The target is an Hpt domain-containing protein from Treponema phagedenis.

Target sequence: MSMDKSTVLNASLALERLGGDTEIYDSLRKTFLEVYANDIEKSLKPVFSLPVSELFSDAEAAHVTHQLKGAALSIGAEKLGNLASEINNLLREQHTSTEQLIEQLTAMLNDLRKYYAQTRAALQA

Starting nanobody, numbered sequentially along the chain: QVQLVESGGGLVQAGDSLRLSCAASGLTSNILLMGWFRQAPGREREFVASINFFRGIIYGTDSVKGRFAISRDNAKNTMYLQMNSLKPEDTAVYYCAAVTFDYDDDNGLYWGQGTQVTVSS

The predicted pose of the binder on its target:
């Protein structure tokens, strides 16, 4: 099955995956909006409260990016969810930082801020 | 393999209380959300209430408001439904559903087999 990782919000795909259950989808959408009510930096403090170089050894940063991935994908926020997955994979696979990894993760976190804002706008439209 | 097991159903009189449990096992990731649904004979399945396992936020239908209370125990991966002031119209099979954090491609939504609640007038 083809996945469109660039889609900001594909609610119909998410609903189809839930067997068409609108009440579960609505619960998940409301959960996302309340859990991630603040800007991304406050919502993901373990990721944004440390220097990027320290994230590669921080278990809580890996944990909250995994949670964001699942929450985002459950509502069809494909672009955000897939970026969170890529960040989580990087953090889980790399145990020490290098200059190249720090630059890579910094760019991904900037994209995460952008995708998060896009996702919230789409959920509220 | 993820399994959801409901328990606590039974036959009771109108006005009685029951407490349902749903325990999840075989998990490879944490639970994001659990919910209760019910289905009476000849009727469509109806949402009752849900609770997220991240911050404990509760969502519920107005039809049971004030009589049913949903709760969770994250350490046991278990959700509860306290049902008070039961009425004959609450008679149904009650189903548990769960969404987990490894929700991406083919998995993440699970259903239990149900527990019967019968309220006689």
């Amino acid at each position: 099955m083809s996945m469109d990782k660039s889609t900001v919000l594909n609610a119909s795909l998410a609903l189809e995956r839930l067997g068409g259950d609108t009440e579960i989808y609505d619960s998940l959408r409301k959960t996302f909006l309340e859990v991630y009510a603040n800007d991304i930096e406050k919502s993901l403090k373990p990721v944004f409260s440390l220097p990027v170089s320290e994230l590669f050894s921080d278990a809580e940063a890996a944990h909250v990016t995994h949670q964001l991935k699942g929450a985002a994908l459950s509502i069809g926020a494909e672009k955000l969810g897939n970026l969170a997955s890529e960040i989580n994979n990087l953090l889980r696979e790399q145990h020490t930082s290098t200059e190249q990894l720090i630059e890579q993760l910094t760019a991904m976190l900037n994209d995460l801020r952008k995708y998060y804002a896009q996702t919230r706008a789409a959920l509220q439209a | 393999q993820v399994q959801l097991v409901e328990s606590g159903g039974g036959l009771v009189q109108a006005g009685d209380s029951l407490r349902l449990s749903c325990a999840a096992s075989g998990l490879t990731s944490n639970i994001l959300l659990m919910g209760w649904f019910r289905q009476a004979p000849g009727r469509e399945r109806e949402f009752v209430a849900s609770i997220n396992f991240f911050r404990g936020i509760i969502y519920g239908t107005d039809s049971v408001k004030g009589r049913f209370a949903i709760s969770r125990d994250n350490a046991k991966n278990t959700m509860y439904l306290q049902m008070n002031s039961l009425k004959p119209e609450d008679t149904a099979v009650y189903y548990c559903a769960a969404v987990t954090f490894d929700y991406d491609d083919d998995n993440g939504l699970y259903w239990g087999q149900g527990t019967q609640v019968t309220v006689s007038s």

All structures and binding effects here are computed, not measured.

## Round 1

Q: The nanobody's Ser50, in CDR2, hydrogen-bonds to target Ser27. What happens on swapping serine 50 to glutamine?

A: Predicted affinity is far lower. Glutamine bonds to target Ser27 and Thr31, but the nanobody shifts and its Leu32 leaves target Leu28. The longer side chain probably crowds the site.

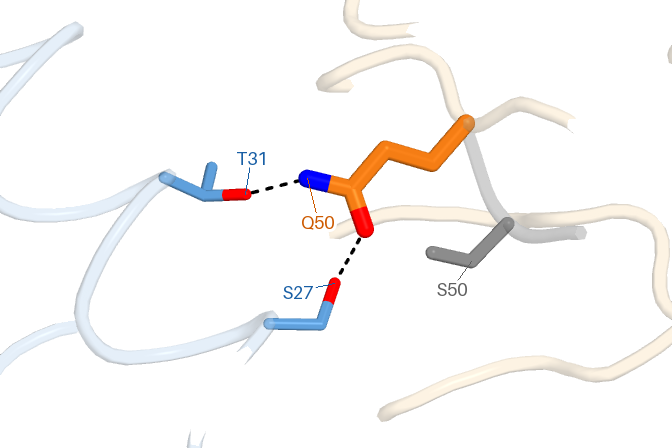
Serine 50 to glutamine (old side chain gray, new orange) beside target Ser27 and Thr31 (blue). Only one of the repeated predictions is pictured each time, with dashes for its possible hydrogen bonds; the text counts only contacts that most of the models share.

## Round 2

Q: CDR2's Phe54 rests against target Val35. How does phenylalanine 54 to isoleucine fare?

A: It outperforms the start in silico and becomes the incumbent. Isoleucine keeps that contact, while neighboring Arg55 gains a hydrogen bond to target Glu34's backbone. Shedding the ring may let the loop settle.

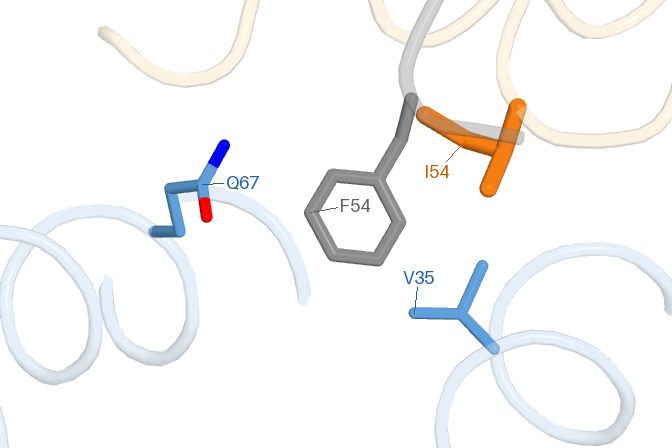
Phenylalanine 54 to isoleucine, with target Val35 and Gln67.

## Round 3

Q: Would arginine 55 to phenylalanine compensate for giving up that bond to target Glu34?

A: Predicted binding is reduced. The ring meets target Thr31, Val35, Tyr36 and Gln67, but the nanobody repositions and its Ile54 loses Val35. The adjacent side chains may compete for space.

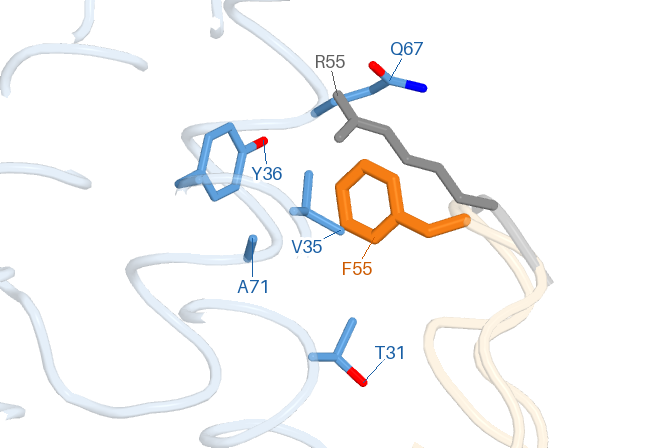
Arginine 55 to phenylalanine, old binder overlaid on the new pose, with target Thr31, Val35, Tyr36 and Gln67.

## Round 4

Q: In CDR3, Phe101 contacts target Gln67. What about phenylalanine 101 to leucine?

A: This is a large predicted loss. Leucine touches target Gly70 instead, and the loop loses its hydrogen bond to target His66 and salt bridge to target Arg17. The ring may position CDR3 in this design.

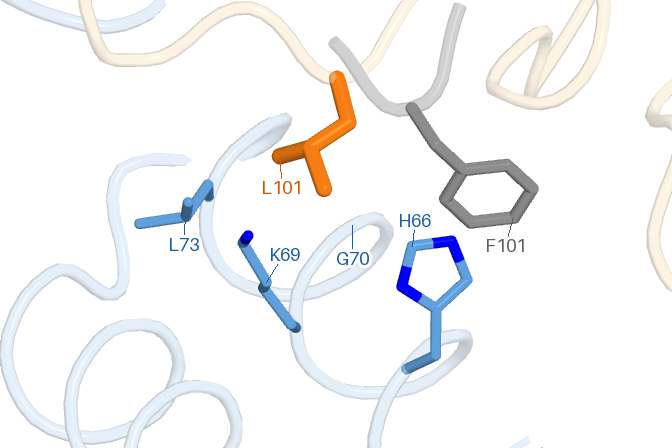
Phenylalanine 101 to leucine, old binder overlaid on the new pose, with target His66, Lys69, Gly70 and Leu73.

## Round 5

Q: CDR3's Tyr103 lies against target Arg17, Leu18, Leu73 and Ser74. What does tyrosine 103 to arginine do?

A: It underperforms the incumbent in silico. That packing disappears and arginine ends up near target Lys69, where the like charges probably repel.

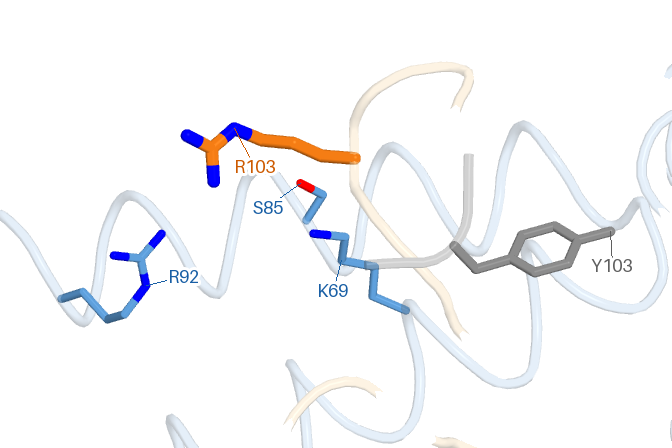
Tyrosine 103 to arginine, old binder overlaid on the new pose, with target Lys69, Ser85 and Arg92.

## Round 6

Q: Besides Tyr103's packing, CDR3 bonds to target His66 through Asp102, grazes target Lys69 and Leu73 through Asp104, and meets target Leu18 through Leu109. What follows from aspartate 102 to asparagine, tyrosine 103 to histidine, aspartate 104 to glycine and leucine 109 to proline?

A: Predicted binding drops sharply. Proline contacts target Leu18 and Ile24, but asparagine only brushes Lys69, and histidine and glycine make no lasting contact. The loop seems to loosen, though no single swap can be blamed.

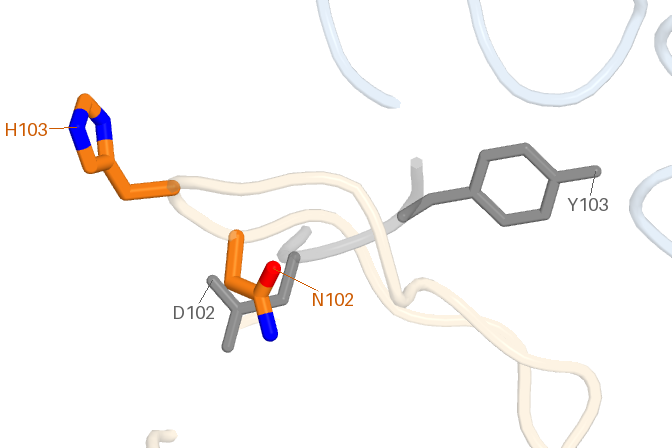
Tyrosine 103 to histidine and aspartate 102 to asparagine, with no target residue close enough to draw.

## Round 7

Q: CDR3's Asn107 has no stable partner on the target. Does asparagine 107 to valine matter?

A: The swap is predicted to boost binding and joins the incumbent. Valine nestles against target Leu73 and Ser74, plausibly burying nonpolar surface. Meanwhile, the nanobody's Tyr103 leaves target Arg17, and its Asn30 replaces Asp102 in bonding to target His66.

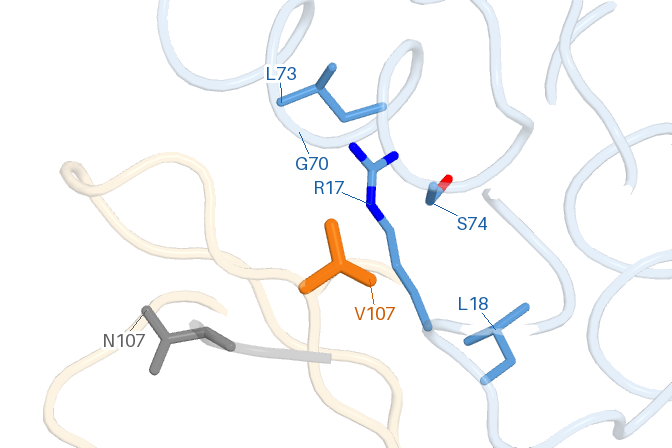
Asparagine 107 to valine, with target Leu73 and Ser74.

## Round 8

Q: Ser50 bonds to target Ser27, while in CDR3, Val99 touches target Leu18 and Leu28, Phe101 target His66, Gln67 and Gly70, and Tyr103 target His66 and Arg92. How do serine 50 to proline, valine 99 to isoleucine, phenylalanine 101 to leucine and tyrosine 103 to alanine fare together?

A: They underperform badly in silico. The nanobody shifts, proline and alanine disengage, isoleucine keeps only target Leu28, and leucine moves to target Lys69 and Leu73. Proline cannot supply serine's hydrogen bond, one possible cause among several.

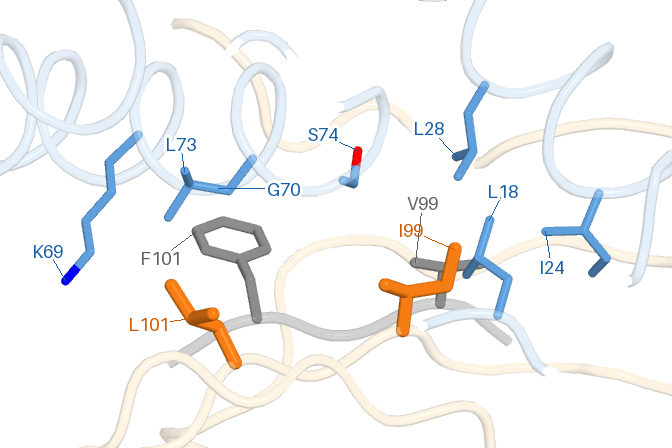
Phenylalanine 101 to leucine and valine 99 to isoleucine, with target Leu18, Leu28, Lys69 and Leu73.

## Round 9

Q: Ile54 now touches target Val35 and Gln67. What comes of isoleucine 54 to asparagine?

A: Predicted binding is essentially unchanged, so the incumbent stays. Asparagine merely skims Gln67, suggesting that hydrophobic packing here contributes little.

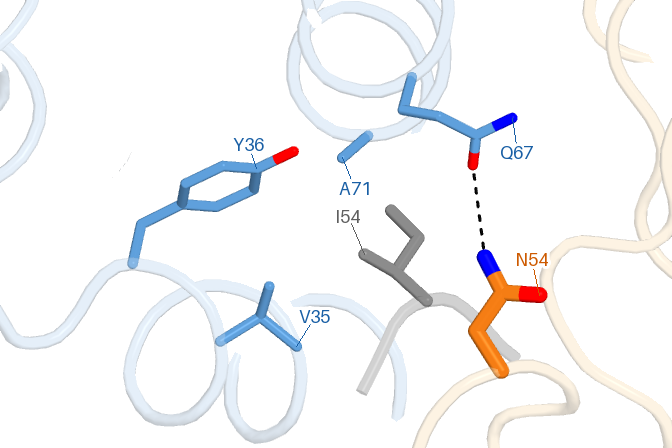
Isoleucine 54 to asparagine, with target Val35 and Gln67.

## Round 10

Q: CDR1's Leu33 contacts target Ser27 and Leu28, Ser50 bonds to Ser27, CDR2's Ile57 meets target Thr31 and Glu34, and Val107 covers target Leu73 and Ser74. What about leucine 33 to glutamine, serine 50 to glutamine, isoleucine 57 to arginine and valine 107 to tyrosine?

A: The result is a large predicted loss. Both glutamines bond to target Ser27, arginine forms a salt bridge with Glu34, and tyrosine bonds to Ser74's backbone. These polar contacts may not repay the water they displace, and Gln50 has already fared poorly alone.

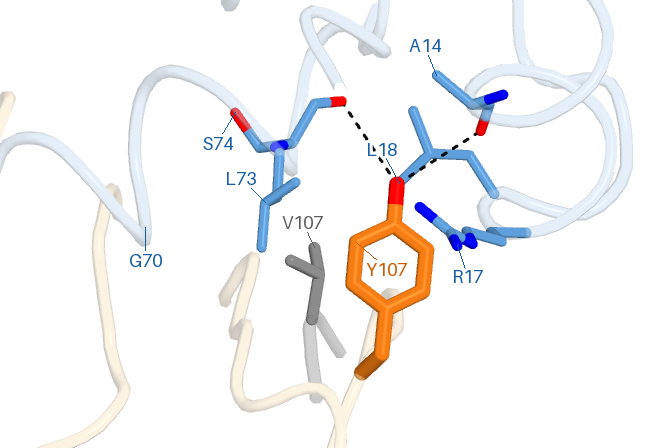
Valine 107 to tyrosine, with target Arg17, Leu73 and Ser74.

## Round 11

Q: With Val107 in place, Phe101 contacts target His66, Gln67 and Gly70. How does phenylalanine 101 to leucine do in this setting?

A: Again, predicted affinity is much lower. Leucine sits against target Lys69, Gly70 and Leu73, while the nanobody's Leu32 loses target Leu28 and Ala71. Leaving Gln67 uncovered may be part of the cost.

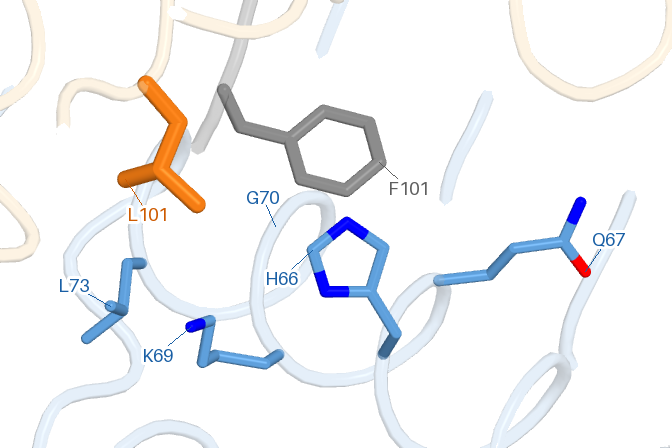
Phenylalanine 101 to leucine, with target Gln67, Lys69, Gly70 and Leu73.

## Round 12

Q: Ile54 touches target Val35 and Gln67, Arg55 touches Val35, Phe101 lies as before, and CDR3's Asp106 has no regular contact. What happens with isoleucine 54 to asparagine, arginine 55 to phenylalanine, phenylalanine 101 to leucine and aspartate 106 to glutamate?

A: Predicted binding is improved, and all four enter the incumbent. Phe55 spreads over target Thr31, Val35, Tyr36 and Gln67, Asn54 grazes Gln67, Leu101 meets target Lys69, and Glu106 stays unengaged. Perhaps asparagine makes room for the ring, which takes over Gln67 from Phe101. No swap earns individual credit: in earlier single trials, Phe55 and Leu101 were both predicted losses.

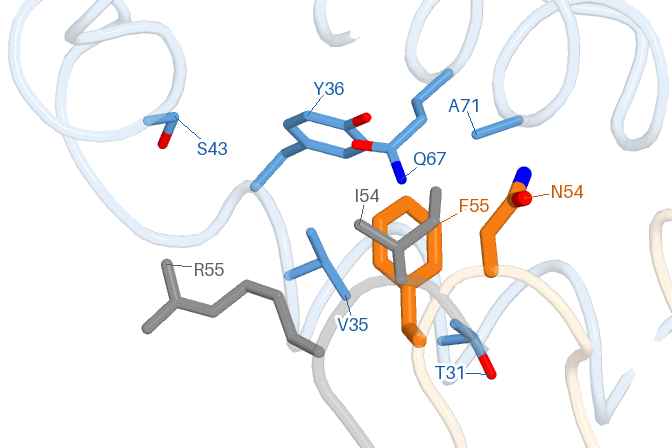
Arginine 55 to phenylalanine and isoleucine 54 to asparagine, with target Thr31, Val35, Tyr36 and Gln67.

## Round 13

Q: Leu101 leans on target Lys69. What is the effect of leucine 101 to glycine?

A: It is predicted to diminish binding greatly. Glycine loses the contact, and the nanobody's Asp105 loses its packing with Lys69 and bond to target Ser85. A substantial side chain probably steadies the loop.

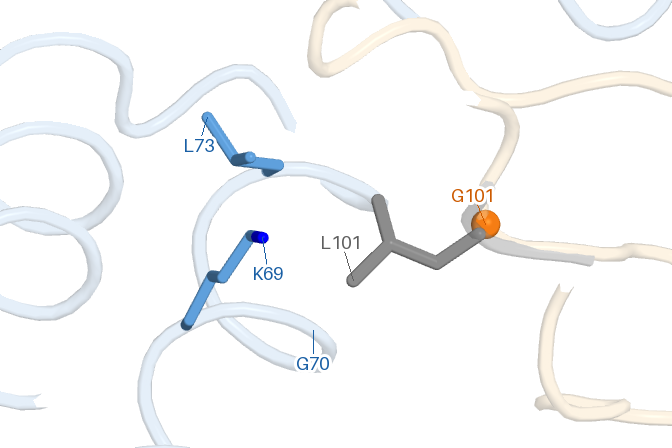
Leucine 101 to glycine, with target Lys69, Gly70 and Leu73.

## Round 14

Q: Leu33 touches target Leu28, Ile57 target Thr31 and Glu34, and Leu101 target Lys69. Asp105 pairs with Lys69's charge, contacts target Leu73 and bonds to target Ser85. What about leucine 33 to alanine, isoleucine 57 to leucine, leucine 101 to glycine and aspartate 105 to alanine?

A: Predicted affinity falls steeply. Leu57 preserves its contacts, but Ala33 scarcely reaches Leu28, and Gly101 and Ala105 disengage. Gly101 alone could account for this, leaving the other swaps' costs uncertain.

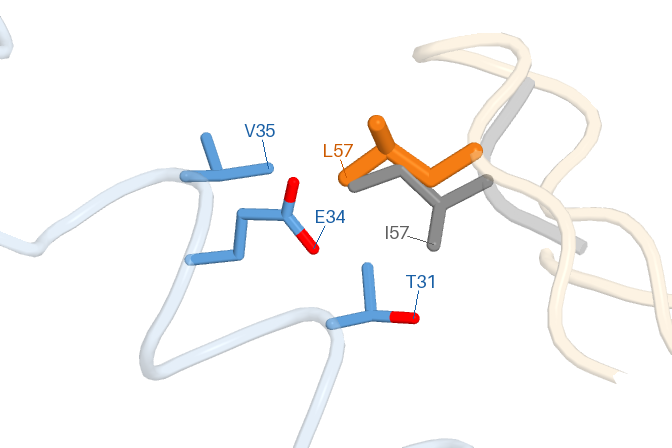
Isoleucine 57 to leucine, with target Thr31, Glu34 and Val35.

## Round 15

Q: Val99 sits against target Leu18. How does valine 99 to tyrosine compare?

A: It heavily underperforms the incumbent in silico. Tyrosine adds target Ile24, but the nanobody's Asp105 no longer nestles against target Lys69. The bulky ring may displace CDR3.

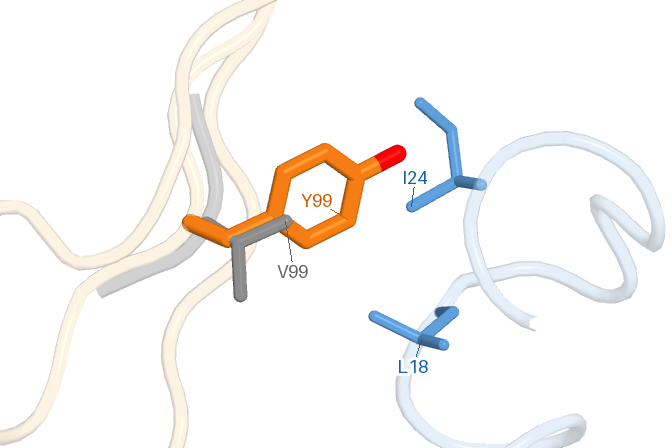
Valine 99 to tyrosine, with target Leu18 and Ile24.

## Round 16

Q: Val107 rests on target Leu73. What does valine 107 to tyrosine do alone?

A: Predicted binding is greatly reduced. Tyrosine reaches target Arg17 and bonds to the backbone of target Leu73 and Ser74, yet Asp105 again loses its packing with target Lys69. A compact nonpolar residue seems to fit better.

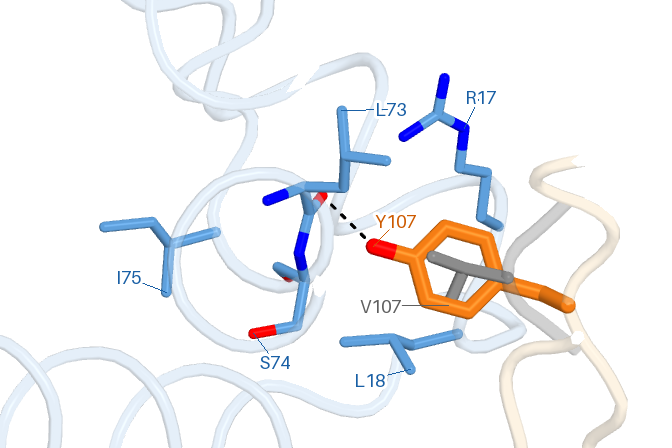
Valine 107 to tyrosine, with target Arg17, Leu73 and Ser74.

## Round 17

Q: In CDR1, Asn30 bonds to target His66, Leu32 touches target Gly70 and Leu33 target Leu28; CDR2's Asn52 meets target Thr31. What follows from asparagine 30 to serine, leucine 32 to glutamine, leucine 33 to tyrosine and asparagine 52 to glycine?

A: They bring a large predicted loss. Glutamine keeps Gly70 and tyrosine bonds to target Ser27, but serine disengages and glycine hardly reaches Thr31. The nanobody moves, and its Phe55 leaves target Val35 and Tyr36, which may explain the result without singling out a swap.

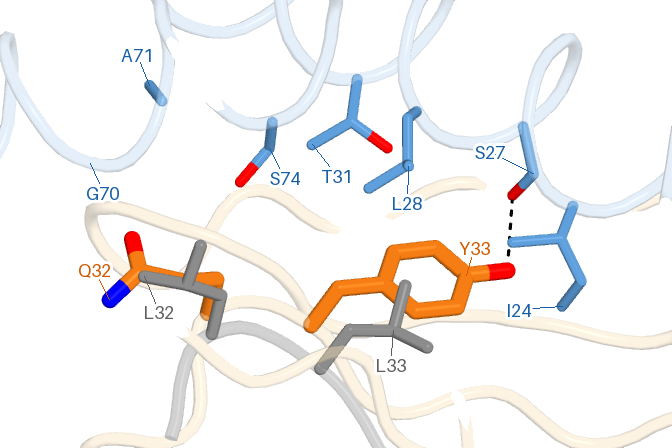
Leucine 33 to tyrosine and leucine 32 to glutamine, with target Ser27, Leu28 and Gly70.

## What the predictions favor

The best design is the incumbent from round 12, carrying Asn54, Phe55, Leu101, Glu106 and Val107. Its interface is confidently modelled, and its predicted binding far exceeds the start's.

Final sequence: QVQLVESGGGLVQAGDSLRLSCAASGLTSNILLMGWFRQAPGREREFVASINFNFGIIYGTDSVKGRFAISRDNAKNTMYLQMNSLKPEDTAVYYCAAVTLDYDDEVGLYWGQGTQVTVSS

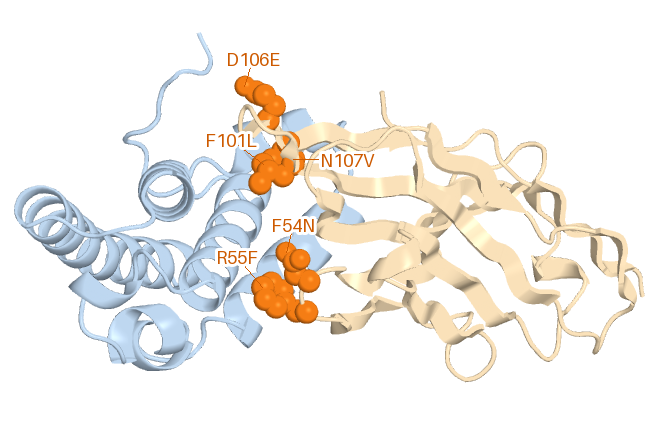
The final complex, target pale blue and nanobody pale orange, with changed side chains as orange spheres.

The predictions favor aliphatic side chains against the target's leucines: Leu33 on Leu28, Val99 and Leu109 on Leu18, and Val107 on Leu73. Target Ser27 suits the small hydrogen-bonding Ser50, and target Lys69 and Ser85 suit the acidic Asp105. The target patch of Thr31, Val35, Tyr36 and Gln67 accepts Phe55's ring, though a gain appears only alongside Asn54, Leu101 and Glu106. Framework Phe37 and Phe47 and CDR2's Tyr59 add contacts that remain untested.

The predictions disfavor glutamine at nanobody position 50, tyrosine at 99 or 107, glycine at 101, and positive charge near target Lys69. Extra hydrogen bonds do not ensure a predicted gain, and a swap's value can depend on the swaps that accompany it.